The target was a bacterial HEPN domain-containing protein.

Target sequence: MAYSDRFVSTDDLVSHLQPVVTALVDESLKSKYAGFLAVNAVTVYELAIKDIFNEFANKKNSVFGFFAEKYFAQINGRIVLKDLKGQHVKSFGNKYLEKFEKKLQKREKAVLTTLRKDVRSCYSNLIICRHKYVHAGAPTLSFNEVVENYRIGKEVIHSLYEAMQR

Starting binder sequence: MSINEIFDEIFKVIEKLKKFPALKENQDKLEKLMKKAKKKYDDFIDDDDDDDDGYGKGLTKQLKENLLMLLNLLYELIAYYEAQAAAQ

Co-folded model of the target and the binder:
Amino acid sequence: MAYSDRFVSTDDLVSHLQPVVTALVDESLKSKYAGFLAVNAVTVYELAIKDIFNEFANKKNSVFGFFAEKYFAQINGRIVLKDLKGQHVKSFGNKYLEKFEKKLQKREKAVLTTLRKDVRSCYSNLIICRHKYVHAGAPTLSFNEVVENYRIGKEVIHSLYEAMQR
Amino acid sequence: MSINEIFDEIFKVIEKLKKFPALKENQDKLEKLMKKAKKKYDDFIDDDDDDDDGYGKGLTKQLKENLLMLLNLLYELIAYYEAQAAAQ
Repeated sequence: MAYSDRFVSTDDLVSHLQPVVTALVDESLKSKYAGFLAVNAVTVYELAIKDIFNEFANKKNSVFGFFAEKYFAQINGRIVLKDLKGQHVKSFGNKYLEKFEKKLQKREKAVLTTLRKDVRSCYSNLIICRHKYVHAGAPTLSFNEVVENYRIGKEVIHSLYEAMQR
Repeated sequence: MSINEIFDEIFKVIEKLKKFPALKENQDKLEKLMKKAKKKYDDFIDDDDDDDDGYGKGLTKQLKENLLMLLNLLYELIAYYEAQAAAQ
């Protein structure tokens, strides 16, 4: 299963939910749909990240792949960029942290040029939105903002995949 | 409430929502999505037995929470459309 297959379920959910939310007048209910989408989006990011690390470890060595699978099962879904870089990517060595940073910077420049958006901010804002909804019932993004941040924030995940190819 | 019971309730609420013409196409699509999710869950349970390592428990808890969030949204959507119909 390719890591990008994880996004299909959220992409389908966006397509389903968009007409429903657009037809609603009730702002409280719209907000709850935004929060729910953020929860789903962060979940598929977590799964995609685990798939990337497991694929990489298995390609290097099947015994290493076995231990990596057990280790990453315990990440507990902490994927804020600081933890992704400092705890997860760096665990494979500084070489991969440097590759991840270079791949991410390249994608950031492209997205800033074409869309005038900050990839790192979109990734972080999505995770914050999910956190605020789960703990306080108060998502920090509208439904359309969740969709946009989800789509742009995927560039972090794609950058990770590209860095973890050797 | 078990994950199977939550799935069953979601399907029941989807059938109620299909009775609103404005929602029928959207709820047909949601039903298809939820059938796929149910199949994935059934396959996961069948594969579950021996490696009780916490990974499966964490995913099951997260799935349950996500399904309950969806169910609550569908209940609110019913209430919204029933109130609209009553106002006519």

All structures and outcomes here were computed rather than measured, so real binding may differ.

Our calculations indicated that p.Glu76Ile, in the binder's third helix, strongly disfavored complex formation. Glu76 had rested against target Leu29 and Lys32, forming a salt bridge with the lysine. With isoleucine, which cannot pair with a charge, the binder could no longer be placed reliably, suggesting that the bridge helped anchor it. The starting design remained the template, the best design so far and the basis for the next step.

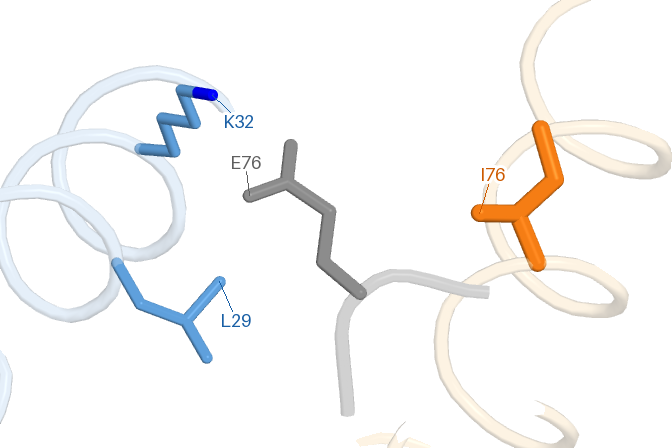
Close-up of p.Glu76Ile laid onto the template's pose, with the old side chain gray, the new one orange, and target Leu29 and Lys32 blue. Throughout, dashed lines are the polar contacts of just the one model drawn; the text goes by what most predictions agree on, which may be fewer bonds.

With p.Leu30Met, p.Leu59Asn and p.Tyr80Glu together, the binder likely ranked below the template. In the second helix, Met30 only grazed target His16, where leucine had sat firmly. In the third, Asn59 lost the contact with target Leu47. Tyr80 had lain against target Leu24 and Asp26 and hydrogen-bonded to the Val25 backbone, whereas Glu80 brought a negative charge close to Asp26. Repulsion and poorer packing were both plausible causes, and none of the replacements was kept.

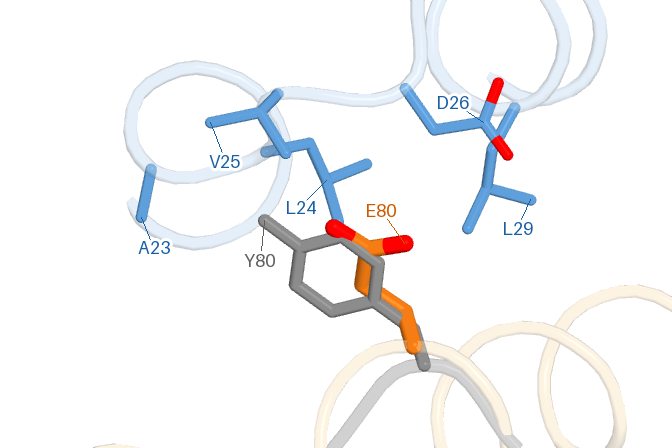
Close-up of p.Tyr80Glu with target Ala23, Leu24, Val25, Asp26 and Leu29.

Consider p.Asp51Glu, in a binder loop, which tended to leave predicted binding alone. Neither acid made lasting contact with the target, so the extra methylene probably mattered little. Nearby, binder Tyr55 lost touch with target Lys50 at no apparent cost. The template stayed as it was.

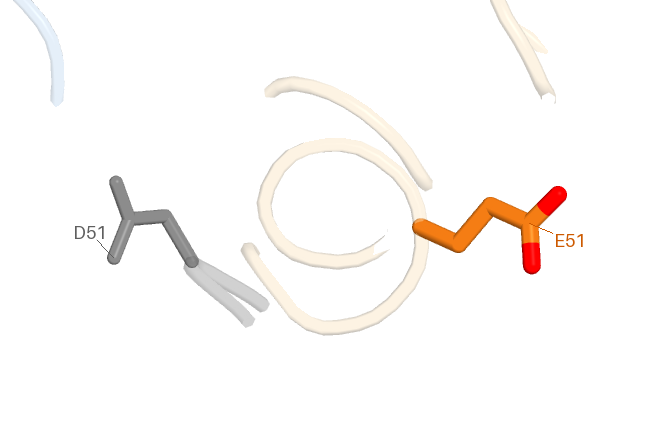
Close-up of p.Asp51Glu, with the old binder laid onto the new pose and no target residue near enough to draw.

The predicted affinity of the p.Tyr80Phe variant, set against the template, came out far behind. The ring still lay along the target loop from Leu24 to Asp26, but without a hydroxyl it could not hydrogen-bond to the Val25 backbone. Hydrogen bonds gained between binder Asn26 and target His16 did not compensate. Because only the hydroxyl had been removed, its bond appeared important, and tyrosine stayed.

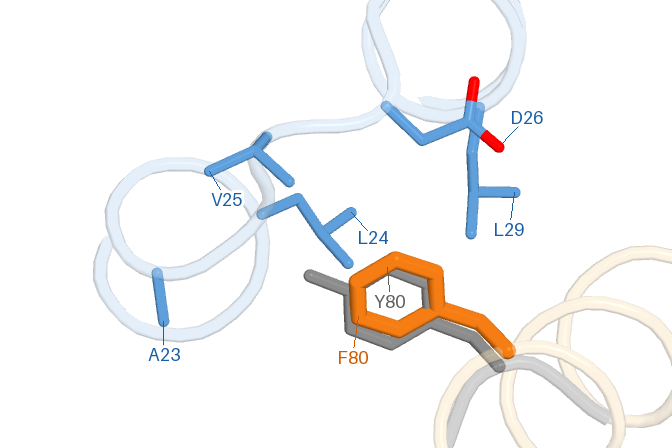
Close-up of p.Tyr80Phe with target Ala23, Leu24, Val25, Asp26 and Leu29.

The p.Tyr55Met variant was probably indistinguishable from the template in the model. From its binder loop, Tyr55 had touched target Lys50 and Ala73, while methionine reached only Ala73. A flexible nonpolar chain apparently served as well as the ring, but offered no reason to change the template.

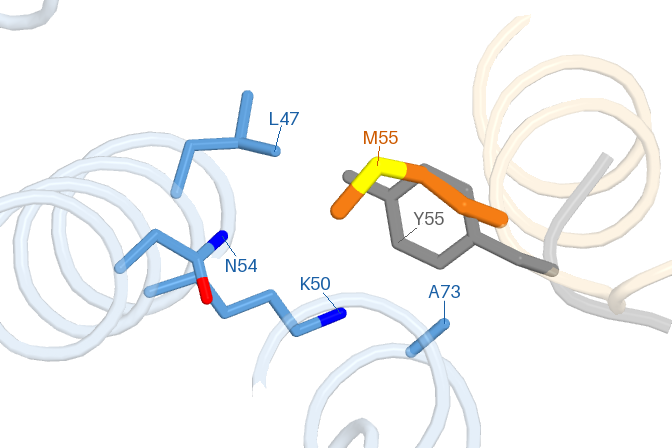
Close-up of p.Tyr55Met with target Leu47, Lys50, Asn54 and Ala73.

As I read the prediction, p.Leu59Tyr was a non-event for binding. Leucine had made a hydrophobic contact with target Leu47, and the larger tyrosine found no consistent partner. That contact therefore seemed dispensable, making position 59 a less likely culprit in the second step. The template kept its leucine.

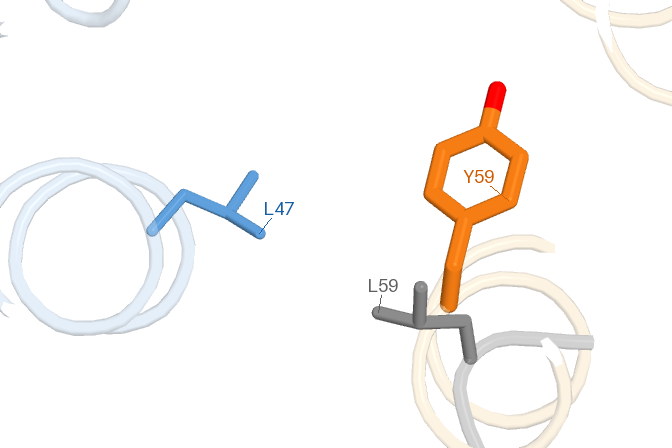
Close-up of p.Leu59Tyr with target Leu47.

Our calculations indicated that p.Glu76Arg strongly disfavored complex formation, and it was dropped. Arginine put a positive charge where glutamate had paired with target Lys32, and no dependable arrangement of the complex emerged. Repulsion may have contributed, but uncharged isoleucine had fared similarly, so the shared explanation was probably the loss of a partner for the lysine.

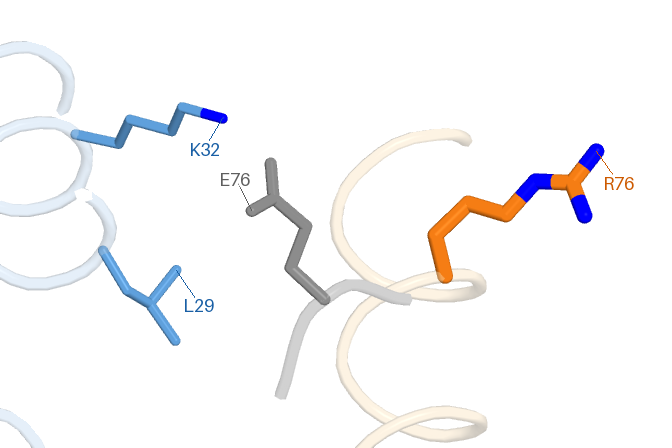
Close-up of p.Glu76Arg laid onto the template's pose, with target Leu29 and Lys32.

With p.Tyr55Ile, p.Gln62Lys and p.Glu76Gln combined, the binder likely ranked below the template. Ile55, like methionine before it, retained only the contact with target Ala73. In the third helix, Gln62 had just brushed target Thr43 and Glu46, whereas Lys62 formed a salt bridge with Glu46 and touched target Asn76. Gln76 stayed against Leu29 and Lys32 but traded the salt bridge for a hydrogen bond. A weaker hold on Lys32 would fit the earlier results, although this step did not isolate it. All three were discarded.

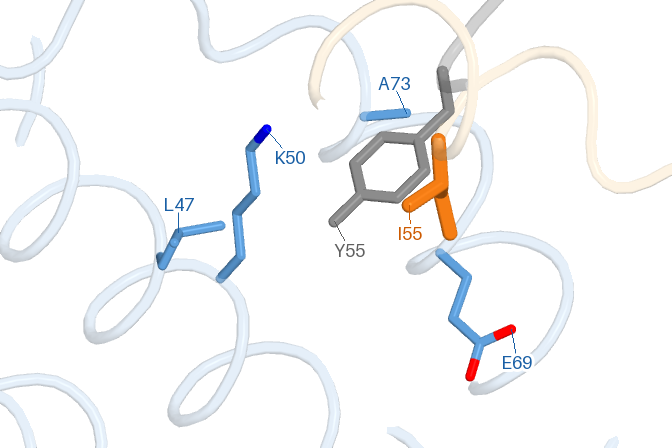
Close-up of p.Tyr55Ile with target Leu47, Lys50, Glu69 and Ala73.

Consider p.Asn26Tyr, in the second helix, which tended to worsen predicted binding sharply. Asn26 had hydrogen-bonded with target His16 and nestled against Val20. With tyrosine, the model could not settle on a placement for the binder. The bulky ring may not have fitted a spot suited to a small polar amide, and asparagine was retained.

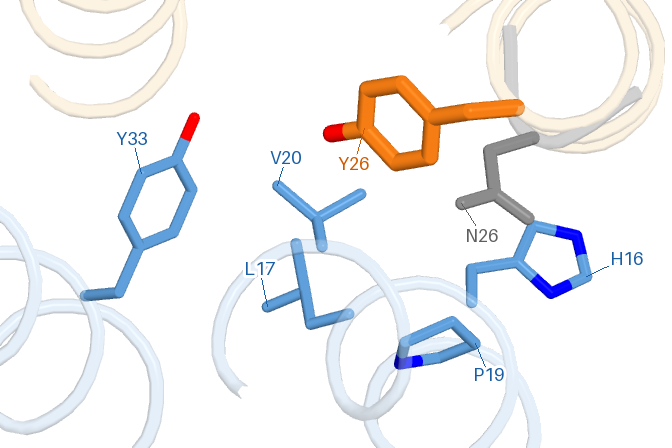
Close-up of p.Asn26Tyr with target His16, Leu17, Pro19, Val20 and Tyr33.

The computed affinity of the variant carrying p.Leu59Ile, p.Leu70Ala and p.Leu73Ala came out far behind the template's. Along the third helix, Leu59 had met target Leu47, Leu70 had met Phe36, and Leu73 had lain against Lys32, Tyr33 and Phe36. No trustworthy pose remained afterward. Since position 59 had tolerated tyrosine, the likelier cause was that the short alanines left the target's aromatic patch uncovered, though neither was tested alone. The template was unchanged.

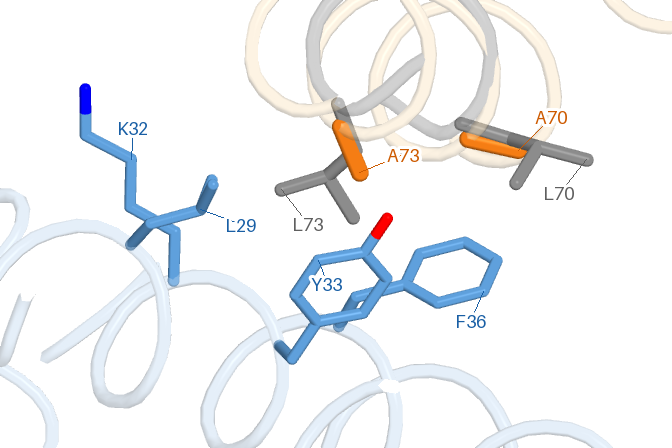
Close-up of p.Leu73Ala and p.Leu70Ala laid onto the template's pose, with target Leu29, Lys32, Tyr33 and Phe36.

The p.Leu70Phe variant was probably tighter than the template, according to the model. Both residues leaned on target Phe36, while binder Tyr55 exchanged its contact with target Lys50 for one with Glu69. Position 70 gained no new partner, so I inferred that a broad aromatic ring covered Phe36 better than leucine had. This variant became the template.

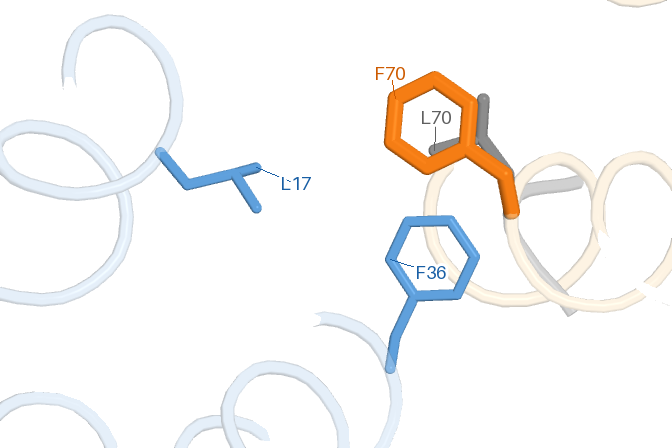
Close-up of p.Leu70Phe with target Leu17 and Phe36.

The way I saw it, p.Glu15Asp, in the first helix, was a predicted loss for binding. Neither residue held any contact with the target, yet the binder moved. Its Leu33 came away from target Asp12, and Glu76 no longer lay snugly against Lys32, while Phe11, Leu59 and Phe70 picked up target His16, Leu47 and Leu13, respectively. Aspartate suits helices less well than glutamate, but the contacts did not reveal why the binder moved. Glu15 stayed.

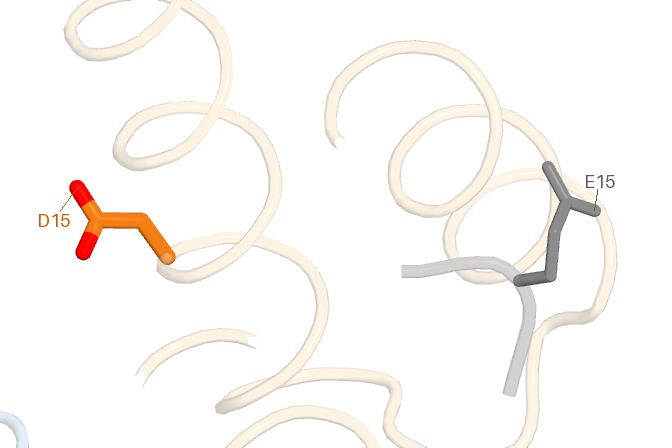
Close-up of p.Glu15Asp, with the old binder laid onto the new pose and no target residue near enough to draw.

Our calculations indicated that p.Leu33Lys, p.Lys36Met and p.Leu77Tyr together strongly disfavored complex formation. In the second helix, Lys33 formed a salt bridge with target Asp12 but gave up leucine's contact with His16, and Met36 lost lysine's faint touch on Asp12. In the third, Tyr77 kept the contact with target Val20 and extended to Leu24. Binder Tyr80 meanwhile lost target Leu29, and Tyr55 lost Glu69. The larger Tyr77 may have crowded its neighbor, but no single cause could be established, and the set was dropped.

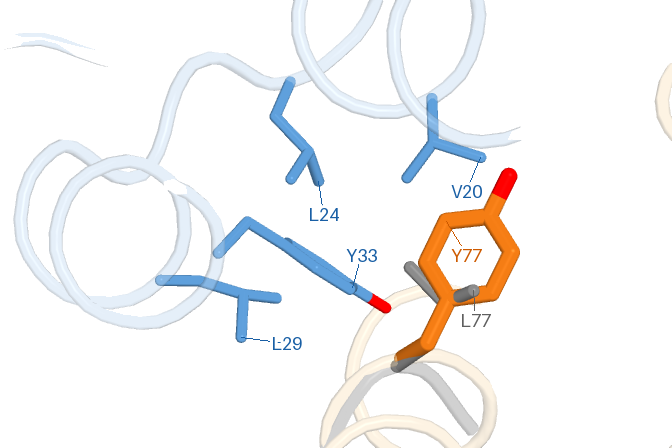
Close-up of p.Leu77Tyr with target Val20, Leu24, Leu29 and Tyr33.

With p.Phe11Tyr, p.Leu59Glu and p.Tyr75Phe together, the binder likely ranked above the template. Position 11 in the first helix and position 75 in the third had no persistent target contact before or after. Leu59 only skimmed target Leu47 in this template, whereas Glu59 rested against it and formed a salt bridge with target Arg6. Glutamate offers both a short nonpolar stem and a charged tip, which made it an attractive explanation, though indirect effects of the other two could not be excluded. All three entered the template.

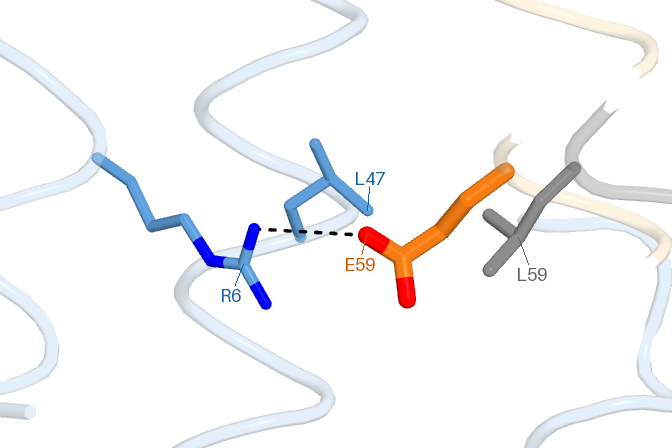
Close-up of p.Leu59Glu with target Arg6 and Leu47.

Consider p.Leu63Lys, in the third helix, which tended to worsen predicted binding. Leucine had made no regular target contact, but lysine placed a positive charge near target Arg6. The binder repositioned, and Asn26 and Leu30 lost their hold on target His16. New contacts from binder Tyr11, Lys18 and Tyr55 to target His16, Pro19 and Glu69, respectively, did not make up for this. Repulsion from Arg6 plausibly drove the movement, and Leu63 was retained.

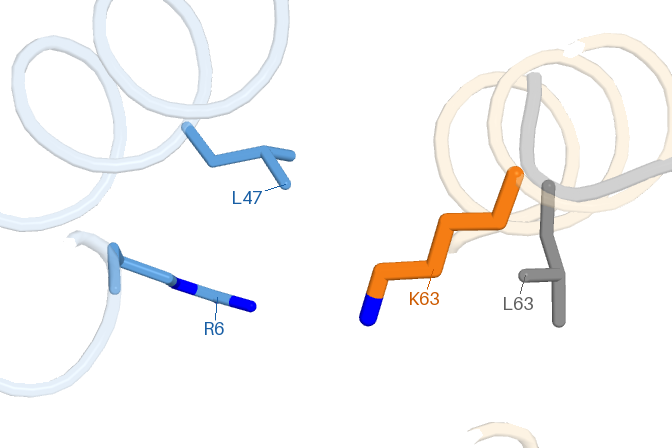
Close-up of p.Leu63Lys with target Arg6 and Leu47.

The best design overall carried p.Phe11Tyr, p.Leu59Glu, p.Leu70Phe and p.Tyr75Phe. It was predicted to bind far better than the starting design, with a confidently modelled interface.

Final binder sequence: MSINEIFDEIYKVIEKLKKFPALKENQDKLEKLMKKAKKKYDDFIDDDDDDDDGYGKGETKQLKENLLMFLNLLFELIAYYEAQAAAQ

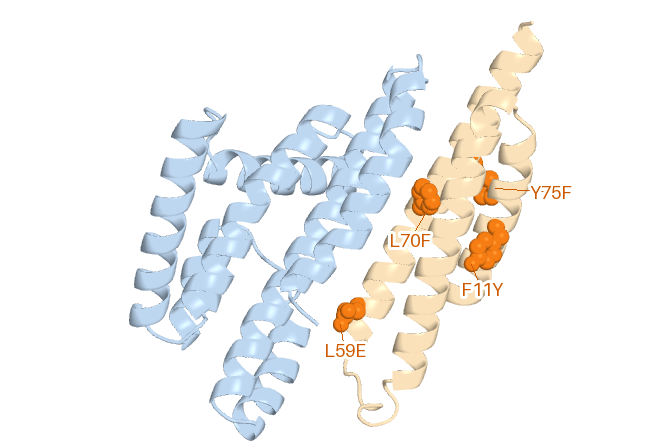
The whole final complex, with the target pale blue, the binder pale orange and the side chains that differ from the start as orange spheres.

The predictions favored a binder whose third helix covered the target's nonpolar surface with substantial hydrophobic side chains: Met69 against Phe36 and Val39, an aromatic Phe70 against Phe36, Leu73 against Lys32, Tyr33 and Phe36, and Leu77 against Val20. They also favored specific polar partners around that core, namely an acid at binder position 76 for target Lys32, a tyrosine at 80 for the target Val25 backbone, and a small amide at 26 for target His16, supported by binder Leu30 and Leu33. Glutamate at 59, facing target Arg6, was favored as part of a combination. Binder Asp53 paired with target Lys70 and binder Asn66 hydrogen-bonded to target Thr43, though neither was varied. Positions 51 and 55 appeared more forgiving.

The predictions argued against removing or reversing the charge at 76, losing the hydroxyl at 80, adding a bulky ring at 26, placing a positive charge near target Arg6, and shortening Glu15 to aspartate. With less certainty, because these changes came in groups, they also disfavored trimming 70 and 73 to alanine and putting an acid beside target Asp26. A new salt bridge did not guarantee better predicted binding when established contacts were lost alongside it.